User: The target is RNA 2',3'-cyclic phosphodiesterase from Orrella dioscoreae.

Target sequence: MPTPWNRCFIALAPDAESRETLANLPVPDTVRRVAYDDLHLTLAFLGGIAPPQGHALSDALHVLAEPLPALDFQGLALWPSPHHPRVLVARYTLAPALQDMLKGLHRVLRELDLPVEARPFQPHVTLARLRPDRPPLAAESLQWMEGLHGVPPLHLDSLGLYASLPVEHGPRYRALQSVPLVPDYD

Starting minibinder sequence: MSEKEFKKVVKEFDEAMEELLELYKEMGGDLEKQKEIREKYEKMMAYFEKKGFPYMSPQDFMEELEDLA

Backbone model:
């Protein structure tokens, strides 16, 4: 039986209002939407980790959990390509405070001998997955999705260590540790 | 890059993704094999990003494999 440490990631959780906005975006009905409770912005995908690494990382979250501004919406995208899409994502700005949090996280990951992705970070929330048994999205769907504007900024209210569980029923992710972000607004 | 060259790169990427999917199906939940597949994907993505190919996160890729398994 796999343990919870087999499919781990560090992510920011949207607040309830942001989740509702994202869950109700007008997306084609041929895609499988990510459930409201499963929406998240991943900072680092870890895959399998040892339990001592997970415990140390959970403790480090308390130091990493700094206030973040709301992130501006940058449009929808089909990844990895519009010609053979696998996921539909909402893209967001890489605010300086978010970049600082990511740099701190990467330092912790290196100290723990955990992988750090070398490619540039692209903040996003996965909204839906394409079904392999459905027709591909038409090119015109890309055009009207590109015209989408006025989506409110993304508000993030916690930083967590999550496990992906192979569940047939219920939430796909389990928080192994979650730390509230301190509000930075006055 | 020309439209013809771009379509060729997209096809090469899709074929590489399908190969990784088949490897994932063969490995089941083996932790060391998951790390190997993730590393192959990251190297592949670094290569294609230099060709102007769009991004896809390792998490989205691995979760797609998990859904298909």
């Amino acid at each position: 039986m796999p343990t919870p440490w087999n499919r781990c990631f560090i992510a920011l959780a949207p607040d309830a209002e942001s989740r509702e906005t994202l869950a109700n975006l007008p997306v084609p009905d041929t895609v499988r939407r990510v459930a409201y409770d499963d929406l998240h912005l991943t900072l680092a995908f870890l895959g399998g980790i040892a339990p001592p690494q997970g415990h140390a990382l959970s403790d480090a979250l308390h130091v990493l959990a700094e206030p973040l501004p709301a992130l501006d919406f940058q449009g929808l995208a089909l990844w990895p390509s519009p010609h053979h899409p696998r996921v539909l994502v909402a893209r967001y700005t890489l605010a300086p405070a978010l970049q600082d949090m990511l740099k701190g996280l990467h330092r912790v990951l290196r100290e723990l001998d955990l992988p750090v992705e070398a490619r540039p970070f692209q903040p996003h929330v996965t909204l839906a997955r394409l079904r392999p048994d459905r027709p591909p999205l038409a090119a015109e769907s890309l055009q009207w999705m590109e015209g989408l504007h006025g989506v409110p900024p993304l508000h993030l209210d916690s930083l967590g260590l999550y496990a992906s569980l192979p569940v047939e029923h219920g939430p796909r992710y389990r928080a192994l540790q979650s730390v509230p972000l301190v509000p930075d607004y006055d | 890059m020309s439209e013809k060259e771009f379509k060729k790169v997209v096809k090469e990427f899709d074929e590489a993704m399908e190969e990784l999917l088949e490897l994932y199906k063969e490995m089941g939940g083996d932790l060391e094999k998951q790390k190997e597949i993730r590393e192959k994907y990251e190297k592949m993505m670094a290569y294609f990003e230099k060709k102007g190919f769009p991004y896809m996160s390792p998490q989205d890729f691995m979760e797609e494999l998990e859904d298909l398994a």

Expert: Every structure here, and every verdict on whether a change helps, harms or leaves binding alone, is computed rather than measured.

User: What happens on changing the binder's glutamate 49 to valine and glutamate 64 to lysine?

Expert: These residues, in helices 2 and 3, have no assignable contacts, because the starting design cannot be placed reliably on the target. The variant is a poorer predicted binder. Its placement is also uncertain, so contacts cannot explain why. The starting design remains the template.

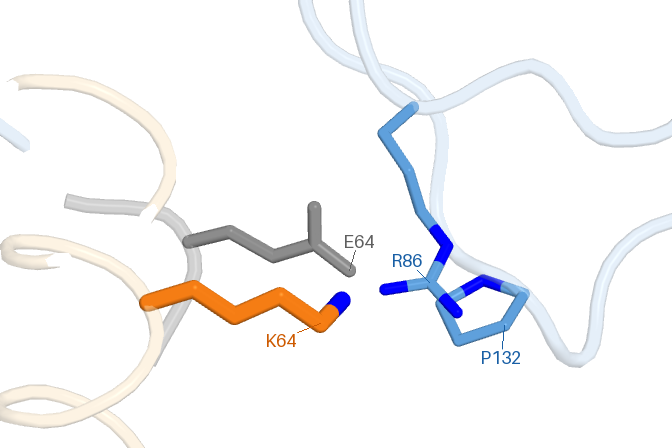
Glutamate 64 to lysine near target Arg86 and Pro132, with the old side chain gray, the new one orange and target residues blue. Here and below, any dashes link polar atoms that lie close in one sampled model; the text goes by what most predictions agree on, which may be fewer bonds.

User: What about arginine 38 to methionine with glutamate 63 to lysine?

Expert: Again the positions lie in helices 2 and 3, without known partners. Predicted binding is essentially unchanged. No dependable binding mode emerges, and neither change is kept.

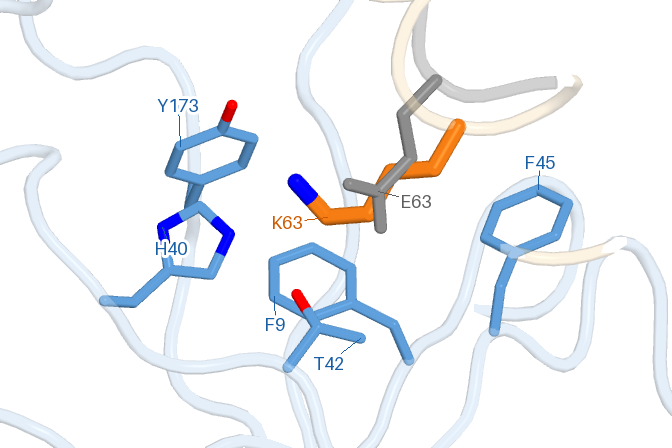
Glutamate 63 to lysine, with the old binder overlaid on the new pose, near target Phe9, His40, Thr42, Phe45 and Tyr173.

User: And lysine 35 to glutamate with glutamate 64 to alanine?

Expert: Neither Lys35 in helix 2 nor Glu64 has established contacts. The pair is computed to be neutral. The binder's position stays unresolved, so this says little about either site, and the template stands.

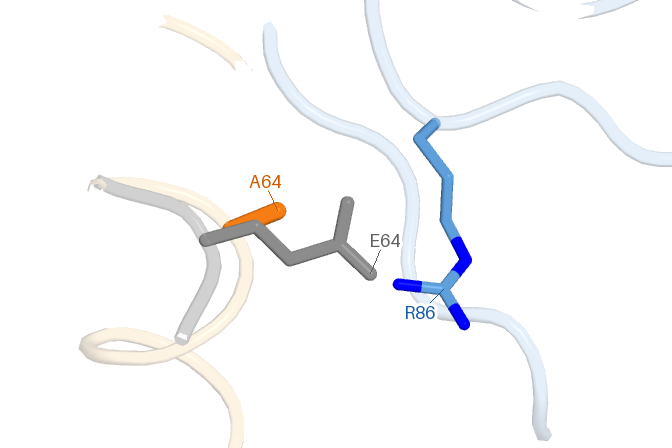
Glutamate 64 to alanine beside target Arg86.

User: How does proline 58 to phenylalanine with glutamine 59 to histidine fare?

Expert: These neighbors open helix 3 and have no defined partners so far. The modelled interaction gets much stronger, and this variant becomes the template. The binder now has a credible pose: Phe58 rests against the target's Phe45, while His59 nestles among target Phe9, His40, Thr42 and Phe45 and hydrogen-bonds to Thr42. Two rings meeting an aromatic patch plausibly anchor the helix, though their separate contributions are unknown.

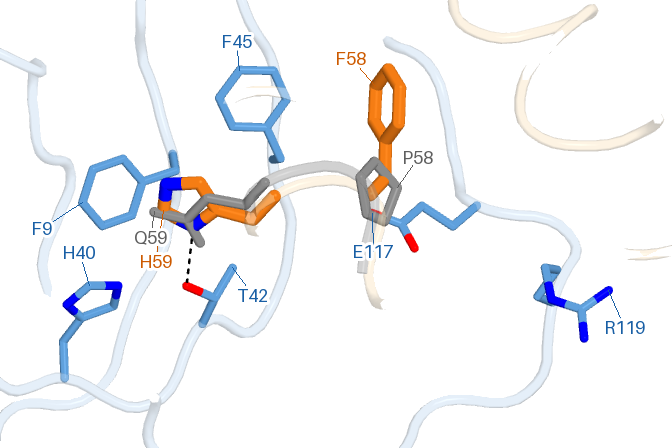
Glutamine 59 to histidine and proline 58 to phenylalanine, with target Phe9, His40, Thr42, Phe45, Glu117 and Arg119.

User: What does phenylalanine 53 to lysine with glutamate 66 to glutamine do?

Expert: Phe53, in the loop before helix 3, lies against target Pro80, Ser81 and His84. Glu66, in helix 3, forms salt bridges with target Arg7 and Arg172. The pair is computed to be strongly unfavorable and is dropped. Lys53 finds no lasting partner, and Gln66 still hydrogen-bonds to Arg7 but cannot form salt bridges. Losing either the ring or the charge could be responsible.

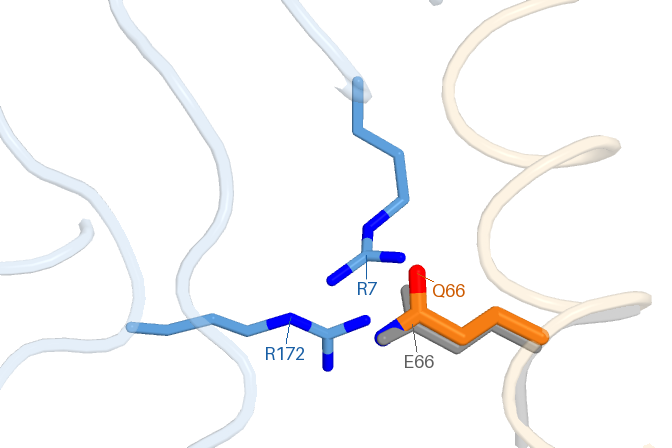
Glutamate 66 to glutamine, with target Arg7 and Arg172.

User: How about glutamate 42 to aspartate with phenylalanine 53 to leucine?

Expert: Glu42 in helix 2 only grazes target Glu117 and Ala118, while Phe53 covers the Pro80 loop. This is a much poorer predicted binder, so the template holds. Asp42 gains a salt bridge with target Arg119 but sits near the like charge of Glu117. Leu53 loses hold of the target, hinting that hydrophobicity alone may not replace the flat ring.

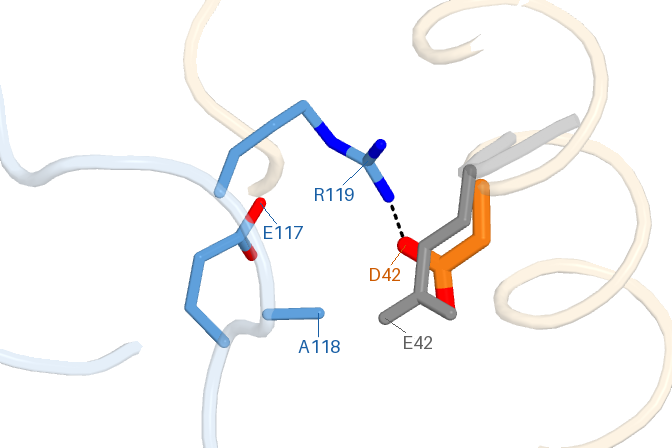
Glutamate 42 to aspartate, with target Glu117, Ala118 and Arg119.

User: What follows from phenylalanine 13 to tyrosine and leucine 31 to phenylalanine?

Expert: Phe13 in helix 1 touches target Pro80 and His84, and Leu31 in helix 2 touches target Gly48. The modelled interaction gets weaker, and both changes are set aside. Tyr13 keeps the same partners, but Phe31 has none, and binder Gly52 loses its backbone hydrogen bond to target Ser81. The larger ring may fit poorly beside Gly48, although the new hydroxyl at 13 could also matter.

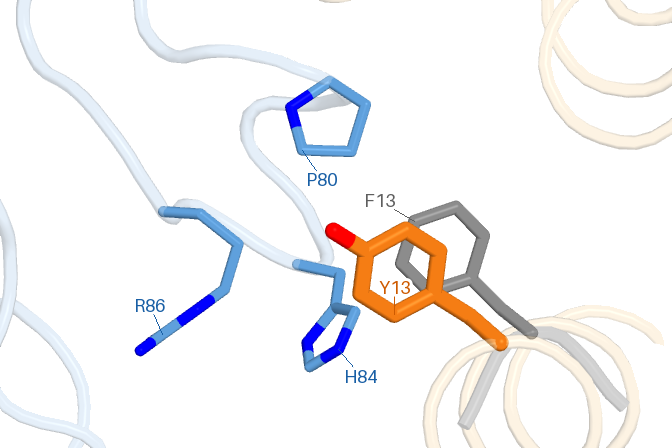
Phenylalanine 13 to tyrosine, with target Pro80, His84 and Arg86.

User: Suppose glutamate 42 to aspartate is paired with phenylalanine 53 to tyrosine?

Expert: The template has Glu42 skimming target Glu117 and Ala118, and Phe53 against target Pro80, Ser81 and His84. Predicted binding falls sharply, and the template stays. Asp42 now makes no consistent contact. Tyr53 retains Pro80 and His84 and hydrogen-bonds to target Arg86, but leaves Ser81, while binder Tyr55 loses target Trp79 and Gln122. The hydroxyl may shift the loop, though Asp42, present in both this variant and the leucine one, could explain both declines.

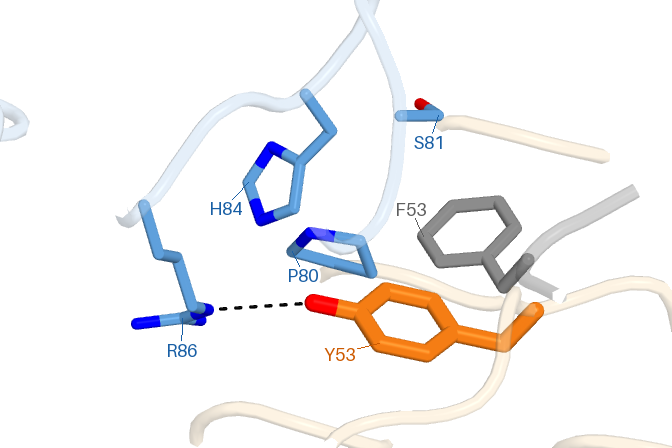
Phenylalanine 53 to tyrosine, with target Pro80, Ser81, His84 and Arg86.

User: And phenylalanine 53 to valine with serine 57 to threonine?

Expert: Phe53 lines the target's Pro80 loop, and Ser57, in the same binder loop, just brushes target Trp79 and His124. The changes are computed to be very unfavorable and are discarded. The binder can no longer be placed with confidence. Valine is probably too small to stand in for the ring. Every replacement of Phe53 has fared badly, though always alongside another change.

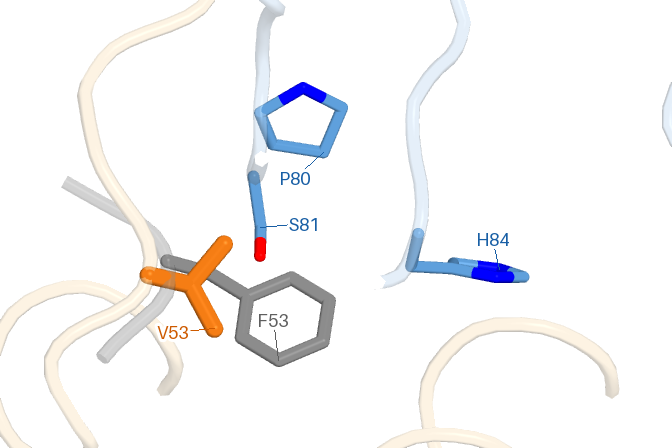
Phenylalanine 53 to valine, with target Pro80, Ser81 and His84.

User: What comes of glutamine 34 to glutamate with glutamate 42 to tyrosine?

Expert: Gln34 in helix 2 touches target Gly47 and hydrogen-bonds to the backbone of Leu46 and Gly48. Glu42 has only its glancing contact with target Glu117 and Ala118. The variant is a better predicted binder and becomes the template.

Glu34 keeps the Gly47 and Gly48 contacts but loses the bond to Leu46. Tyr42 hydrogen-bonds to Glu117 and lies against both it and target Arg119. Binder Tyr41 and Tyr55 also gain contacts with Arg119, while binder Met45 lets go of it. Replacing an acid near Glu117 with a hydrogen-bonding ring is a plausible source of the gain, but neither change is tested alone.

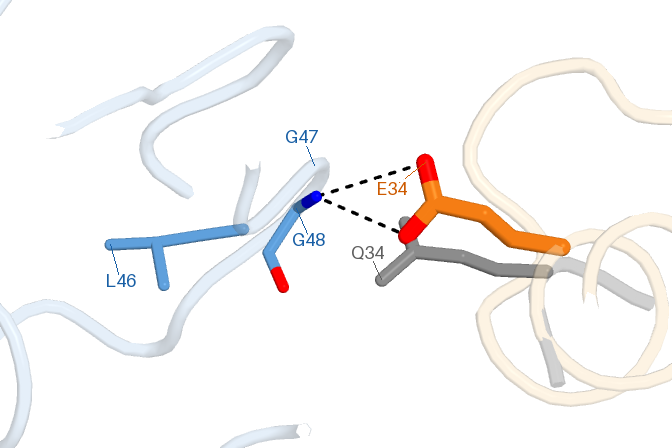
Glutamine 34 to glutamate, with target Leu46, Gly47 and Gly48.

User: What is the effect of methionine 56 to phenylalanine with glutamate 63 to aspartate?

Expert: Met56 in the loop contacts target Trp79, Pro80 and Val87. Glu63 forms salt bridges with target Arg129 and Arg172 and hydrogen-bonds to target Tyr173. The modelled interaction holds about level, so the template is retained. Phe56 keeps the methionine's partners and adds target Arg86, while Asp63 preserves both salt bridges and the hydrogen bond. Each seems to supply the chemistry its site already had.

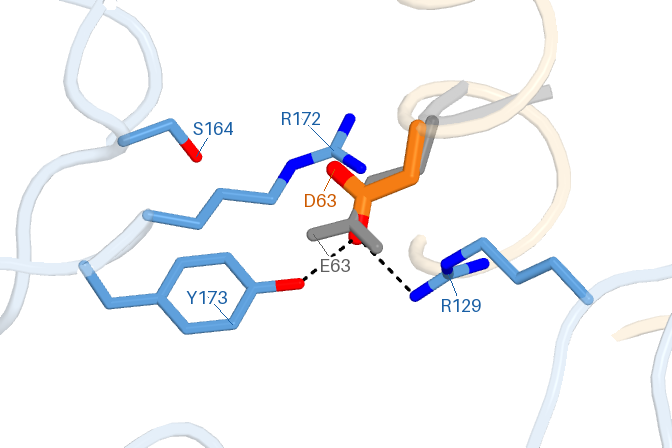
Glutamate 63 to aspartate, with target Arg129, Ser164, Arg172 and Tyr173.

User: And valine 10 to alanine with glutamate 63 to aspartate?

Expert: Val10 in helix 1 touches target His84, and Glu63 engages target Arg129, Arg172 and Tyr173. This variant is neither a better nor a poorer predicted binder, and it is not adopted. Ala10 still reaches His84, now joined by binder Phe6 and Asp14, and Asp63 again holds all three partners. Charge probably matters more than length at 63.

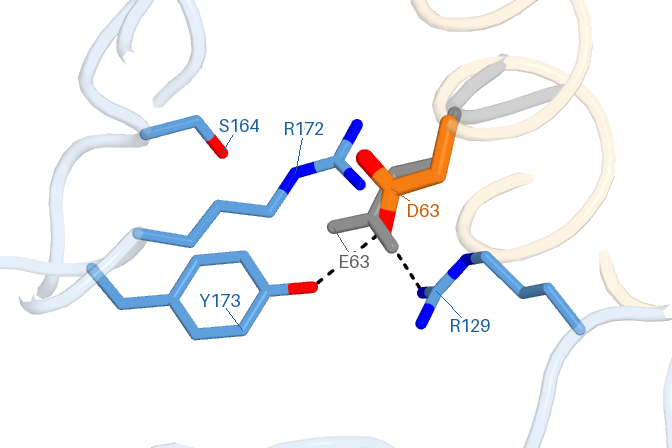
Glutamate 63 to aspartate, with target Arg129, Ser164, Arg172 and Tyr173.

User: What about tyrosine 42 to isoleucine with glutamate 66 to proline?

Expert: Tyr42 meets target Glu117 and Arg119, and Glu66 pairs with target Arg7 and Arg172. The modelled interaction gets far weaker, and neither change is carried forward. No trustworthy pose remains. Isoleucine lacks tyrosine's hydrogen-bonding group, and proline removes a charge and may distort helix 3, so either could be the cause.

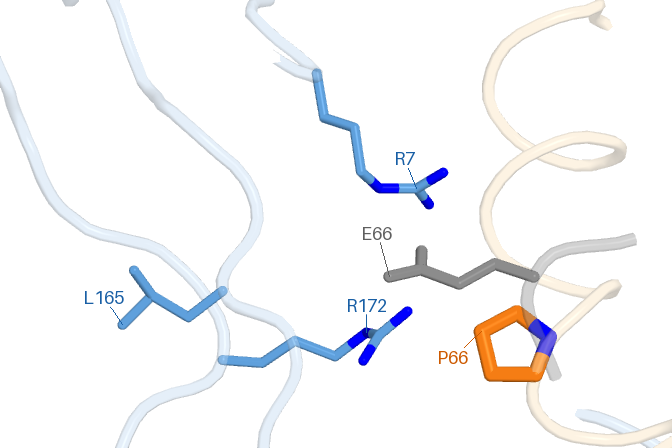
Glutamate 66 to proline, with target Arg7, Leu165 and Arg172.

User: How do glutamate 34 to asparagine and proline 54 to asparagine turn out?

Expert: Glu34 lies against target Gly47 and bonds to the Gly48 backbone, while Pro54 in the loop makes only faint contact with target Pro80. The pair is computed to be unfavorable, leaving the template in place. Asn54 gains a backbone-to-backbone hydrogen bond with Pro80, but Asn34 hardly reaches the two glycines, and binder Gly52 loses its bond to target Ser81. Asparagine may be too short at 34, and removing the proline may loosen the loop.

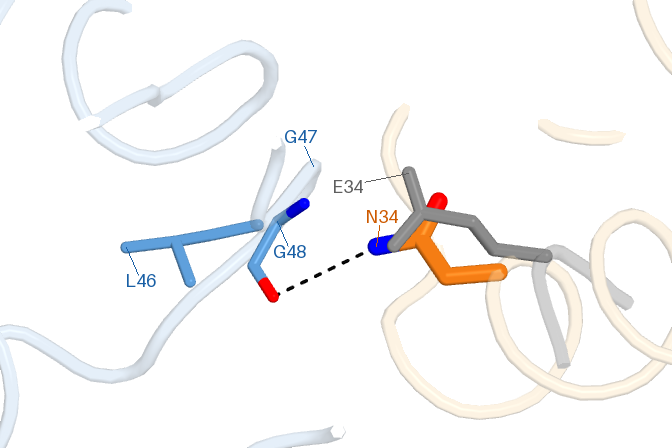
Glutamate 34 to asparagine, with target Leu46, Gly47 and Gly48.

User: What happens with leucine 31 to isoleucine and tyrosine 41 to aspartate?

Expert: Both are in helix 2, where Leu31 touches target Gly48 and Tyr41 leans on target Arg119 and hydrogen-bonds to it. The result is a markedly poorer predicted binder, which is rejected. Ile31 slips out of contact. Asp41 forms a salt bridge with Arg119, but the neighboring Tyr42 stops resting on that arginine. An exposed salt bridge may be worth less than two rings along the side chain, though the lost Gly48 contact may contribute too.

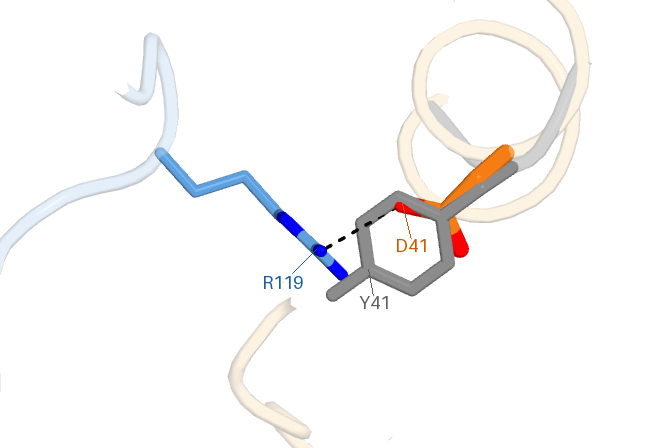
Tyrosine 41 to aspartate, with target Arg119.

User: And tyrosine 55 to glycine with glutamate 66 to aspartate?

Expert: Tyr55 in the loop contacts target Trp79, Arg119 and Gln122, and Glu66 bridges target Arg7 and Arg172. Computed binding drops steeply, and the template is unchanged. Asp66 keeps both salt bridges. Gly55 makes only a backbone hydrogen bond to target Pro80, and binder Phe53 comes away from Pro80 and His84. This points to the missing tyrosine, which likely both buries surface and steadies the loop.

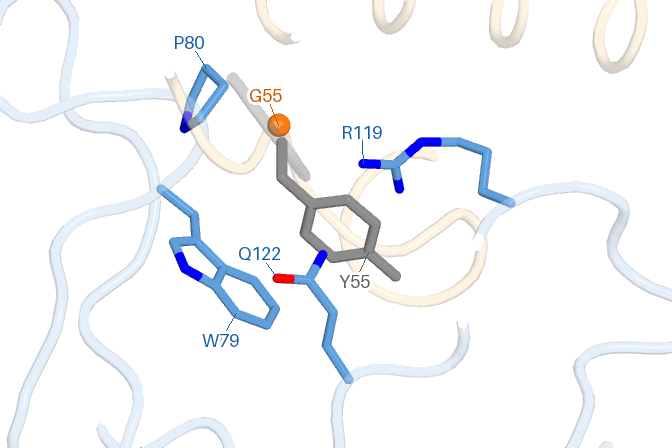
Tyrosine 55 to glycine, with target Trp79, Pro80, Arg119 and Gln122.

User: Which design comes out best overall?

Expert: It is the template carrying glutamine 34 to glutamate, glutamate 42 to tyrosine, proline 58 to phenylalanine and glutamine 59 to histidine. It is a far better predicted binder than the starting design, with a confidently modelled interface.

Its sequence is: MSEKEFKKVVKEFDEAMEELLELYKEMGGDLEKEKEIREKYYKMMAYFEKKGFPYMSFHDFMEELEDLA

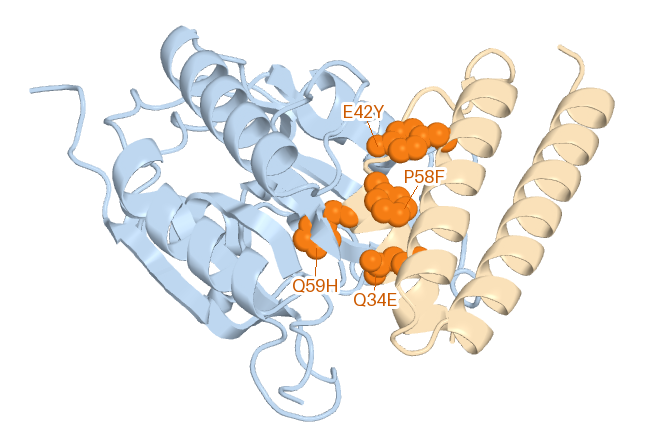
The whole final complex, with the target pale blue, the binder pale orange and side chains that differ from the start as orange spheres.

User: What does this target want from a binder?

Expert: The predictions favor rings at the start of helix 3, with Phe58 and His59 around target Phe45 and His59 bonding to target Thr42. Further along, they favor acids facing the target's arginines: Glu63, Glu64, Glu66 and Asp67 together engage Arg7, Arg32, Arg86, Arg129 and Arg172. Aspartate appears to serve equally well at 63.

In the binder's loop, they favor Phe53, Tyr55 and a large hydrophobic residue at 56 against the target surface around Trp79 and Pro80. In helix 2, they favor tyrosines at 41 and 42 by target Arg119 and Glu117, leucine at 31, and a polar side chain at 34 long enough to reach the target's Gly48 backbone.

Since every change is tested in a pair, the cautions are inferences. The predictions argue against replacing Phe53, stripping the ring from 55, putting aspartate at 41 or 42, and removing the charge at 66. A new salt bridge or hydrogen bond is no assurance of better predicted binding when ring contacts are lost along the way.